# Tuning a minibinder against a Brevibacillus MurNAc-LAA domain protein

On this MurNAc-LAA domain-containing protein from Brevibacillus, our 90-residue minibinder covers a largely hydrophobic strand, the loop after it and the flanking helices.

Target sequence: MDLSGKKILIDPGHGGAFPGVTYKGRQEKDCTLKISKALENLLEEEGATVYMTRTRDKDFGGKDIEDDINKRVEYINNRYTGKGIDVLLSIHVNTERFISRCQRRLYFDPPSPV

Starting binder: MEKEIPVITYNSKTGKYERKKVTIRRSNLISVDDEDIAPYRKIIRIAIDQLGLDISDPDLEILIQRTEDGNIIIVVSKDGEVVLTIIIKM

The two are predicted to dock like this:
Amino acid sequence: MDLSGKKILIDPGHGGAFPGVTYKGRQEKDCTLKISKALENLLEEEGATVYMTRTRDKDFGGKDIEDDINKRVEYINNRYTGKGIDVLLSIHVNTERFISRCQRRLYFDPPSPV
Amino acid sequence: MEKEIPVITYNSKTGKYERKKVTIRRSNLISVDDEDIAPYRKIIRIAIDQLGLDISDPDLEILIQRTEDGNIIIVVSKDGEVVLTIIIKM
């Protein structure tokens, strides 16, 4: 791919007080962030300018899930309206059985046997 | 199988991002060949690698839905279970 001159916004699902799907102490919010950082690296290697709605574990200050989504939209509009974003990518992980695999590489542990 | 996913999309009439709900229904998903996923293959591969999945896994199904408002929804399913959803708005 050649993405030179393209501006891409990545929106990792959930965050902060709103973890998404959880399984054995592992949380969707951390997995969506890990996937999004890997995608950021790929897209930047292809020449894109990449923005992320969050680059760490945070929410958008909502009192509940619905309010947090509304505040996420406000954040995006405050920062990215008029910046010429070409593509918005939203990342969700929909089942808990794979979330544990996403977390295992955070501290240089060997990957699980496959 | 139906899932509702909150989607953030750009409204060109207002020049603003807004929240919408997208319903993923199996009847709306189109199973695609490797050639149909070629533009998205690197994105899909990088994403599923983080979940310990390989794009060559014969139990994976990659499904694409194009919505009337211009979103592209990519769904990765394994053994009939939705694992990963990527939503692309251009």

The binder's last strand pairs with target Leu88 through Asn94. Its helix lies against target Ile35, Leu39 and Leu42, while its first two strands reach target Ile69 through Asn77. All structures and binding effects here are computed from modelled interfaces, not measured. Each mutant builds on the best design so far, the baseline.

1. Q: Binder Ile86 touches target Ile91, and binder Ile87 pairs with target Ser90. Does changing isoleucine 86 to arginine and isoleucine 87 to valine leave binding unchanged? A: No, predicted binding falls sharply. The binder shifts, its Val87 loses the pairing, and its Arg86 meets target Val87 and Leu89, probably poor company for a charge.

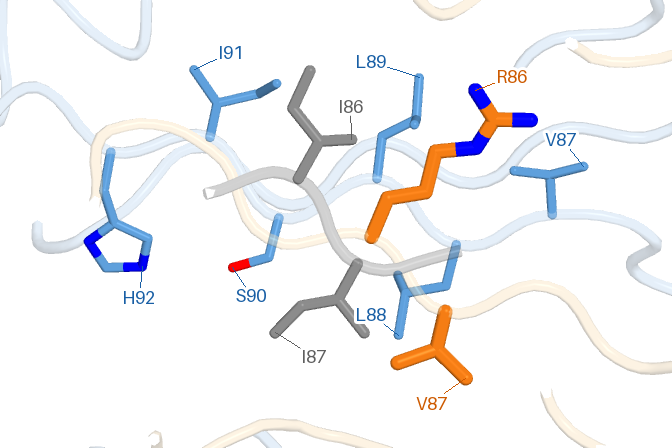
Isoleucine 86 to arginine and isoleucine 87 to valine, old side chains gray and new orange, with target Val87 through His92 in blue. These views use one predicted model apiece and draw its polar contacts as dashes; the description keeps to bonds found in a majority of the models.

2. Q: Binder Lys3 grazes target Asn94, and binder Lys16 rests on target Asn77. Would lysine 3 to arginine plus lysine 16 to leucine help or hurt? A: Neither, really, in the prediction. The leucine keeps the old contact, and the arginine finds no steady partner.

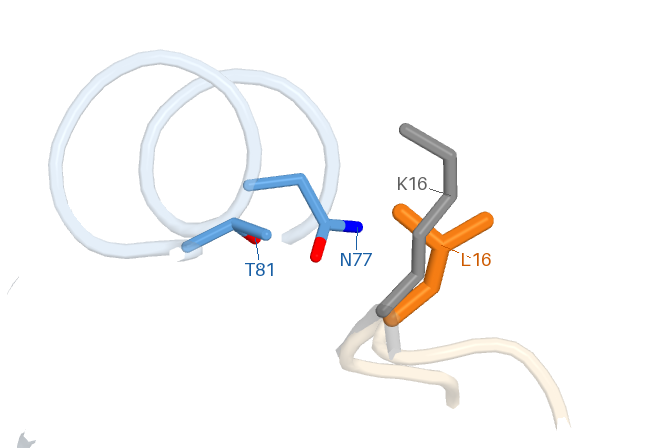
Lysine 16 to leucine, beside target Asn77 and Thr81.

3. Q: Consider threonine 85 to isoleucine, replacing a residue that pairs with target His92 and hydrogen-bonds to Asn94. Does it raise, lower or preserve binding? A: It raises predicted binding greatly and becomes the baseline. Binder Ile85 now pairs with target Ser90, a two-residue slide in register, and binder Tyr40 gains target Lys6 and Val87. Removing the threonine hydroxyl may release the strand into a better alignment.

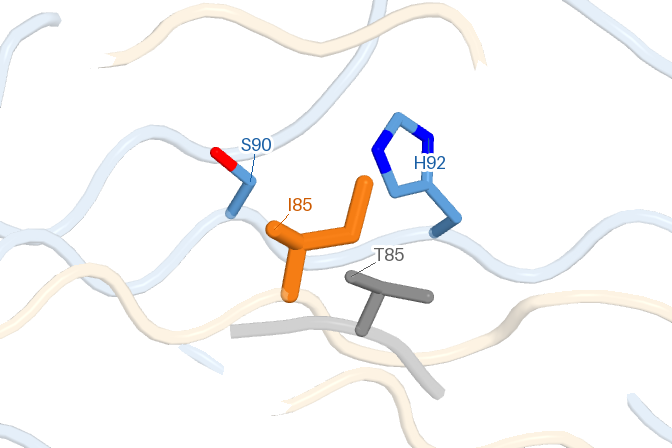
Threonine 85 to isoleucine near target Ser90 and His92, with the old binder overlaid on the new pose.

4. Q: Binder Ile88 now leans on target Val87. Does the isoleucine 88 to alanine mutant outperform the baseline? A: No, it is predicted to bind far worse. Alanine scarcely reaches the target strand, the binder moves, and its Tyr40 contacts go. A methyl group seems too small to hold this arrangement.

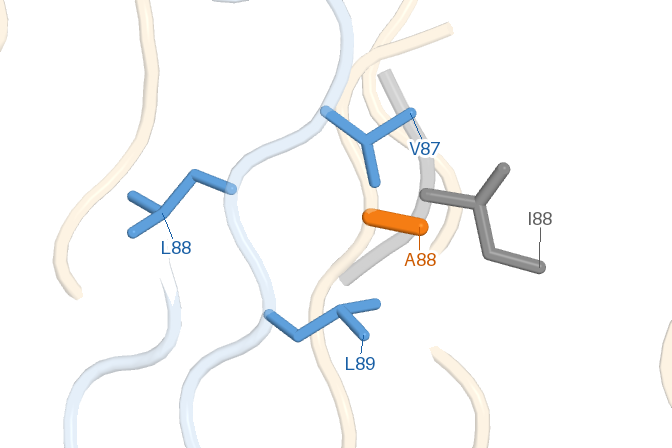
Isoleucine 88 to alanine, overlaid near target Val87, Leu88 and Leu89.

5. Q: Binder Tyr17 touches target Ile76, Thr81 and Leu88, and the backbone of binder Gly52 bonds to target Arg101. Which binds more tightly, the baseline or tyrosine 17 to methionine plus glycine 52 to glutamine? A: The baseline, by a wide predicted margin. Glutamine adds contact with target Arg101, but methionine loses target Thr81 and Leu88 as the pose shifts. The ring may be missed, though either change could be responsible.

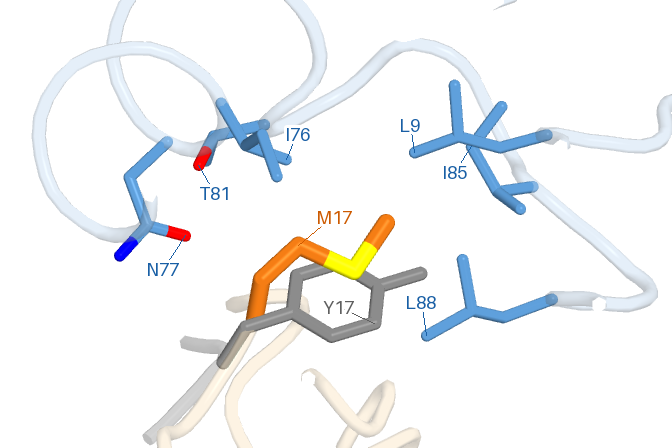
Tyrosine 17 to methionine, among target Ile76, Asn77, Thr81 and Leu88.

6. Q: Binder Ile8 nestles among target Arg72, Val73, Ile76 and Leu88, while binder Ile85 pairs with target Ser90. Does changing isoleucine 8 to valine and isoleucine 85 to valine leave binding unchanged? A: No, predicted binding drops. Binder Val8 loses target Leu88, and binder Val85 slips back to target His92. Valine also lacks a hydroxyl, so isoleucine's size may help set the register.

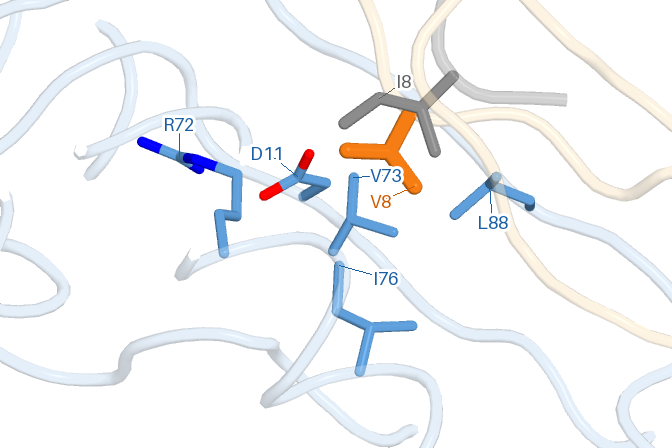
Isoleucine 8 to valine, facing target Arg72, Val73, Ile76 and Leu88.

7. Q: Binder Ile8 fills that same pocket, and binder Gln50 touches target Ala38 and Leu39. Would isoleucine 8 to tyrosine with glutamine 50 to valine help or hurt? A: Hurt, by the computation. Tyrosine keeps the pocket contacts and adds a hydrogen bond to target Asp11, while valine touches target Ile35 and Leu39. The contacts do not explain the loss.

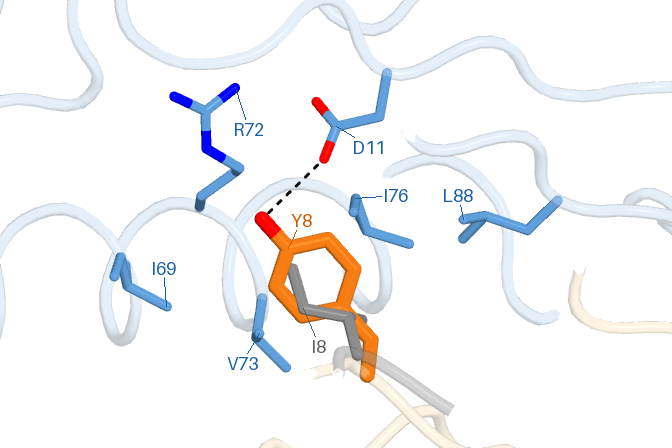
Isoleucine 8 to tyrosine, with target Asp11, Arg72, Val73 and Ile76.

8. Q: Consider isoleucine 85 to phenylalanine, opposite target Ser90. Does it raise, lower or preserve binding? A: It lowers predicted binding steeply. The backbone pairing survives, and the residue adds contact with target Ser90 and His92. Perhaps the ring is too bulky, or suits the strand less than branched isoleucine does.

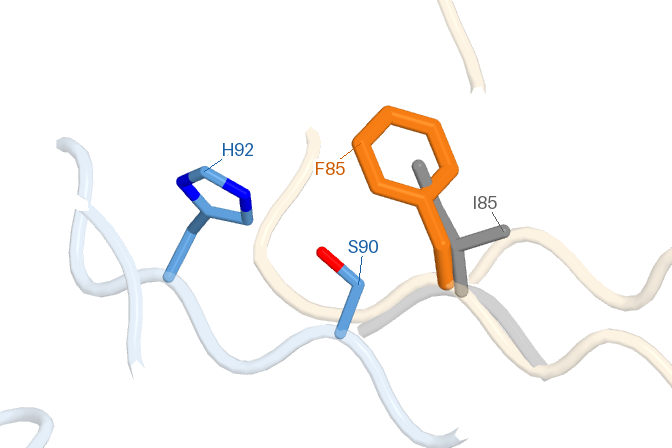
Isoleucine 85 to phenylalanine, beside target Ser90 and His92.

9. Q: Binder Leu84 skims target Ser90 and Ile91, and binder Ile88 touches target Val87. Does leucine 84 to valine with isoleucine 88 to threonine beat the baseline? A: No, modelled binding is much weaker. Local contacts change little, but binder Ile43 and Ile46 lose target Leu43. Threonine may be too small or polar to support the surrounding packing.

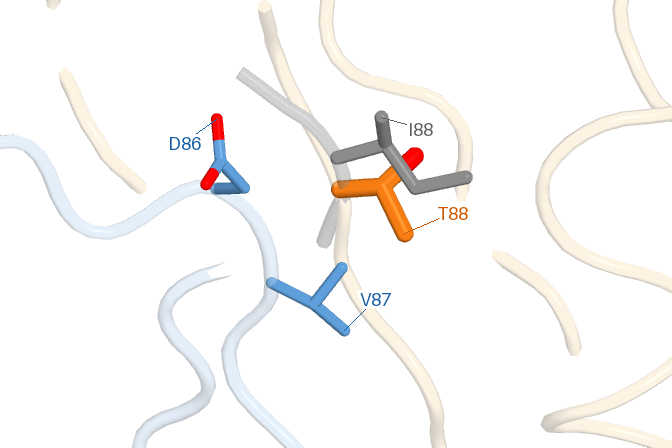
Isoleucine 88 to threonine, next to target Asp86 and Val87.

10. Q: In the binder's helix, Ala47 sits against target Leu39. Compare alanine 47 to glutamate with the baseline: which binds more tightly? A: The prediction strongly favors the baseline. Glutamate still touches that leucine, but the pose shifts and binder Val83 unpairs from target His92. Burying a charge on this oily patch is probably costly.

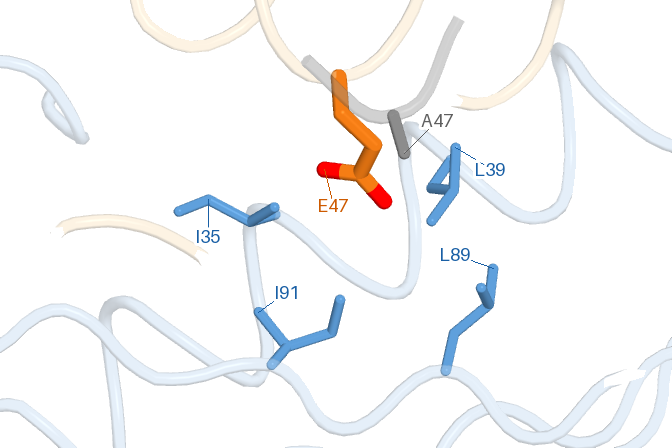
Alanine 47 to glutamate, among target Ile35, Leu39, Leu89 and Ile91.

11. Q: Binder Leu84 only brushes the target strand, where binder Ile88 meets target Val87. Does leucine 84 to isoleucine plus isoleucine 88 to methionine leave binding unchanged? A: No, computed binding plunges. Methionine moves to target Leu89, and binder Lys42 loses its salt bridge to target Asp2. Both changes keep hydrophobic side chains, suggesting that shape matters too.

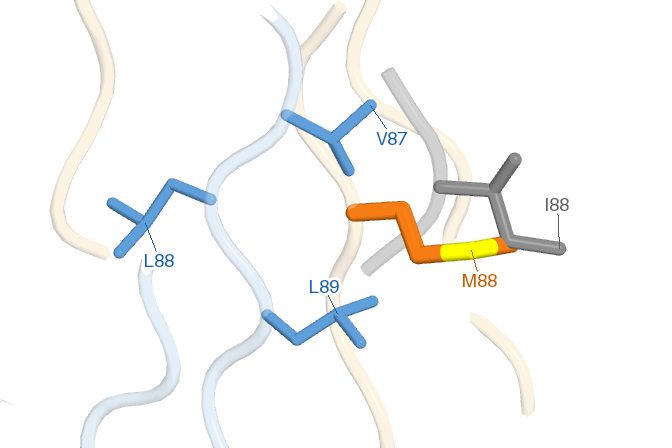
Isoleucine 88 to methionine, overlaid near target Val87, Leu88 and Leu89.

12. Q: Binder Tyr17 contacts target Ile76, Thr81 and Leu88, and binder Ile88 contacts target Val87. Would tyrosine 17 to phenylalanine with isoleucine 88 to phenylalanine help or hurt? A: It is predicted to hurt badly. Binder Phe17 stays well packed, but binder Phe88 lands on target Leu89 in a shifted pose. Position 88 is the likelier culprit, given the earlier losses there.

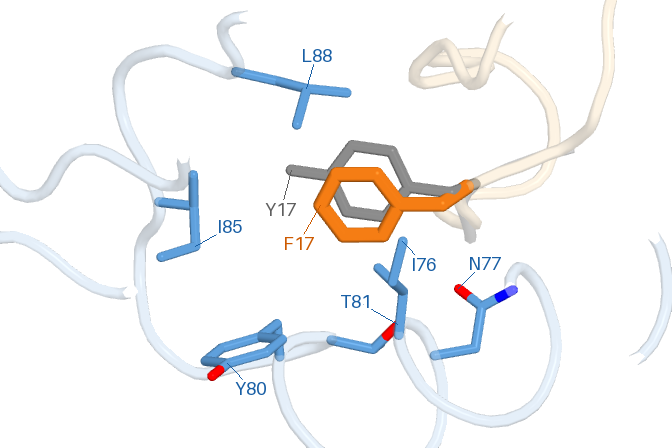
Tyrosine 17 to phenylalanine, with target Ile76, Asn77, Tyr80 and Leu88.

13. Q: Binder Glu18 grazes target Val73, and binder Gln50 lies on target Ala38 and Leu39. Consider glutamate 18 to asparagine with glutamine 50 to glutamate: is binding raised, lowered or preserved? A: Predicted binding is much lower. Asparagine remains peripheral, while the new glutamate moves to target Lys34, Ile35 and Ala38. Its charge may draw the helix off its hydrophobic seat.

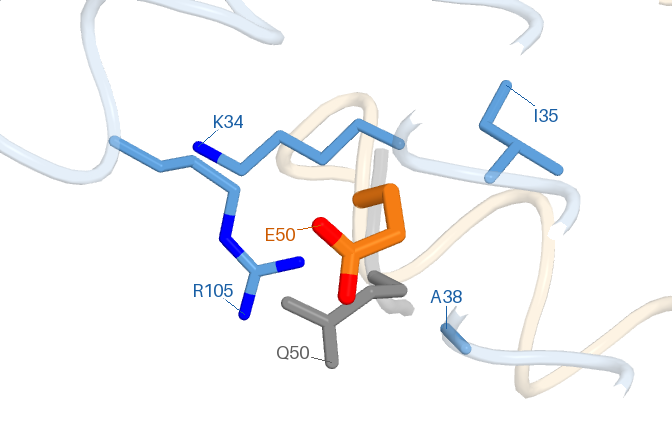
Glutamine 50 to glutamate, overlaid near target Lys34, Ile35 and Ala38.

14. Q: Binder Asp49 hardly reaches target Arg105, while binder Val83 pairs with target His92 and touches Phe98. Does aspartate 49 to serine with valine 83 to lysine outperform the baseline? A: No, it is expected to bind worse. The binder docks differently, with serine free and lysine paired to target Asn94. A long, positive side chain may fit the baseline register poorly.

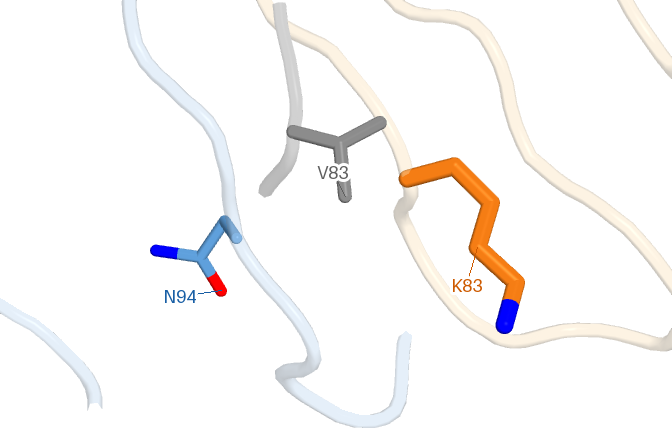
Valine 83 to lysine, overlaid beside target Asn94.

15. Q: Binder Val83 pairs with target His92, and binder Lys89 with target Asp86. Which binds more tightly, the baseline or valine 83 to asparagine plus lysine 89 to arginine? A: The mutant is predicted to, and both changes join the baseline. The pairings persist, while asparagine adds a hydrogen bond to the target backbone at Asn94 and arginine adds one at target Ile85. These may fasten both ends of the strand, though neither change earns separate credit.

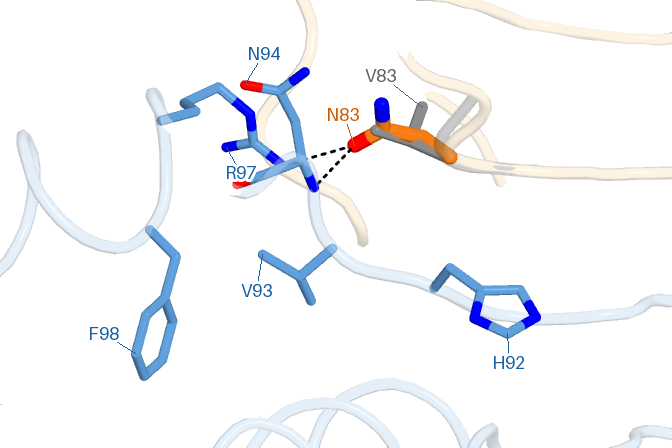
Valine 83 to asparagine, with target His92, Asn94 and Phe98.

16. Q: Binder Ile43 is tucked among target Leu3, Ile8, Leu43, Val87 and Leu89, and binder Asn83 bonds to target His92 and Asn94. Does isoleucine 43 to glutamate with asparagine 83 to aspartate leave binding unchanged? A: No, predicted binding falls heavily. Glutamate leaves the pocket for target Leu39, and aspartate reverts to the starting register, forming a salt bridge with target Arg97. That bridge probably cannot repay the lost hydrophobic packing.

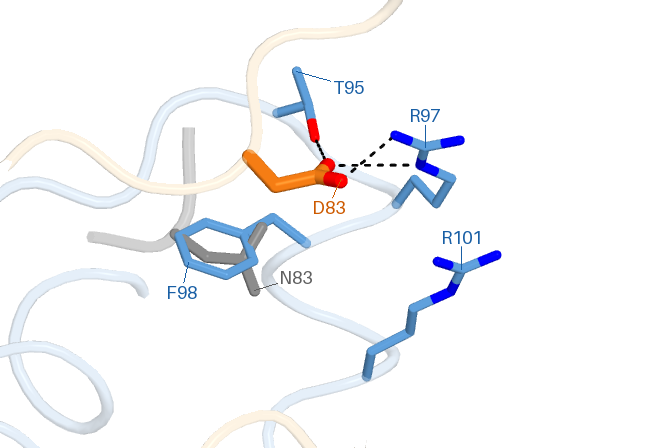
Asparagine 83 to aspartate, overlaid near target Thr95, Arg97 and Phe98.

17. Q: Binder Ile43 occupies that pocket, and binder Ile86 touches target Leu89. Would isoleucine 43 to valine with isoleucine 86 to methionine help or hurt? A: Neither, as modelled, so the baseline stays. Valine retains target Leu3, Leu43 and Leu89, and methionine covers target Val87 and Leu89. The longer side chain may offset the shorter one.

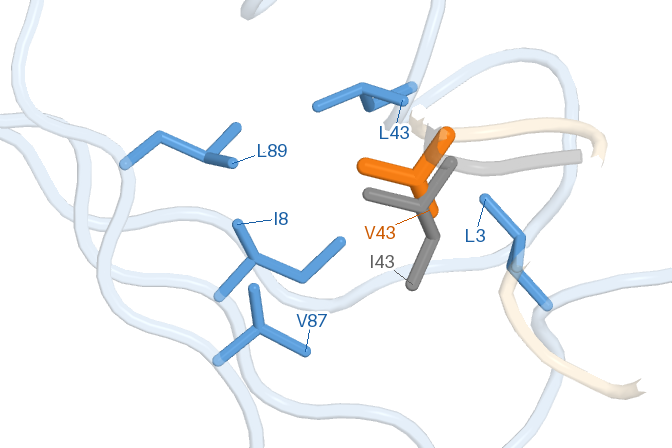
Isoleucine 43 to valine, among target Leu3, Ile8, Leu43, Val87 and Leu89.

18. Q: Binder Gln50 now touches target Leu39 and Leu42, and binder Glu81 hydrogen-bonds to target Asn94 and Thr95. Consider glutamine 50 to methionine with glutamate 81 to aspartate: what happens to binding? A: It is predicted to hold steady, and neither change is kept. Methionine adds target Ala38, while aspartate loses those bonds and binder Asn83 loses its bond to target Asn94. Extra packing may balance these losses, or the bonds may matter little.

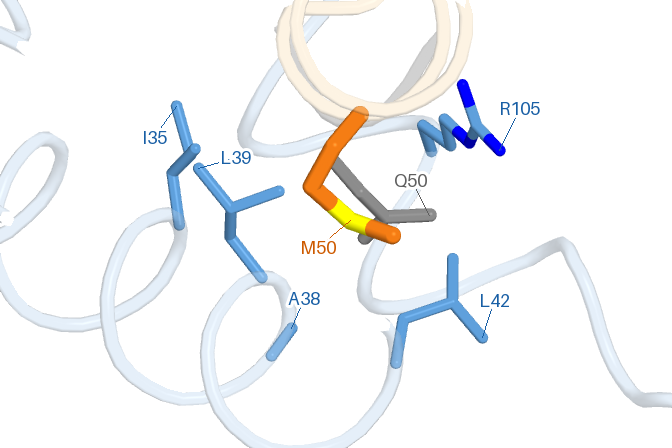
Glutamine 50 to methionine, against target Ala38, Leu39 and Leu42.

19. Q: Binder Gly52 skims target Arg97, and binder Arg89 bonds to target Ile85 and Asp86. Does glycine 52 to asparagine with arginine 89 to tyrosine outperform the baseline? A: No, predicted binding is far weaker. Asparagine's backbone bonds to target Arg97, and tyrosine spreads over target Ile85 through Leu88 but loses the Ile85 hydrogen bond. That bond, or glycine's flexibility, may be worth more than the added contact.

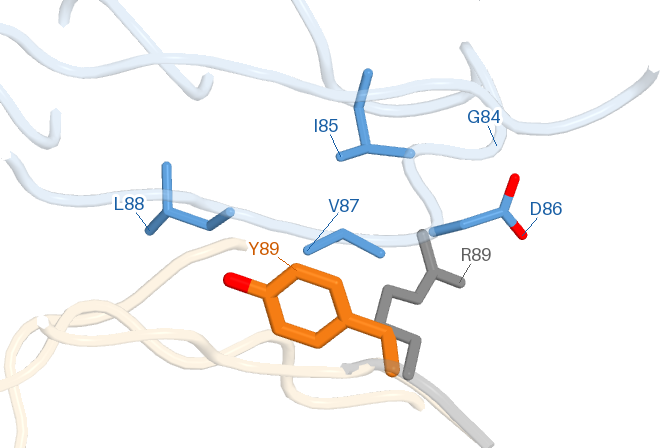
Arginine 89 to tyrosine, alongside target Gly84 through Leu88.

The best design combines threonine 85 to isoleucine, valine 83 to asparagine and lysine 89 to arginine. It is predicted to bind far better than the start, with a confidently modelled interface.

Final binder: MEKEIPVITYNSKTGKYERKKVTIRRSNLISVDDEDIAPYRKIIRIAIDQLGLDISDPDLEILIQRTEDGNIIIVVSKDGEVNLIIIIRM

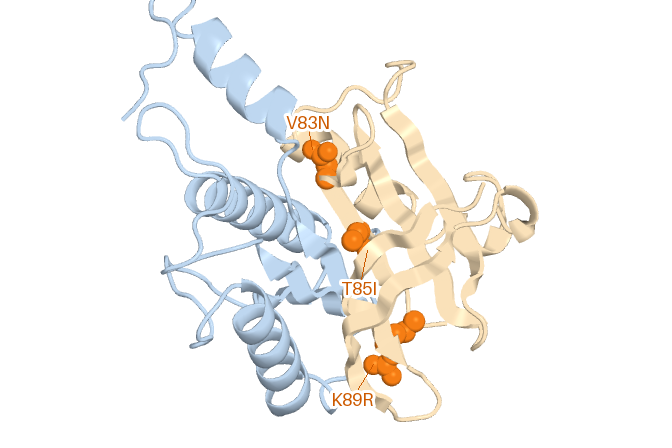
The final complex, target pale blue and binder pale orange, with side chains that differ from the start as orange spheres.

The predictions favor a binder strand whose positions 83, 85, 87 and 89 pair with target His92, Ser90, Leu88 and Asp86. Isoleucine at binder 85 gives the clearest gain, and the hydrogen-bond donors Asn83 and Arg89 help as a pair. Binder Ile88 is best retained, since every mutant replacing it fares far worse.

Around that strand, they favor hydrophobic side chains at binder 43 and 86, alanine at 47, an uncharged glutamine or methionine at 50, and keeping Ile8, Tyr17 and Gly52. In the preferred pose, binder Tyr40 rests on target Lys6 and Val87, and binder Lys42 forms salt bridges with target Asp2 and Glu46. The predictions disfavor charges against the hydrophobic surface, phenylalanine at binder 85, and new contacts that come at the price of the strand's register.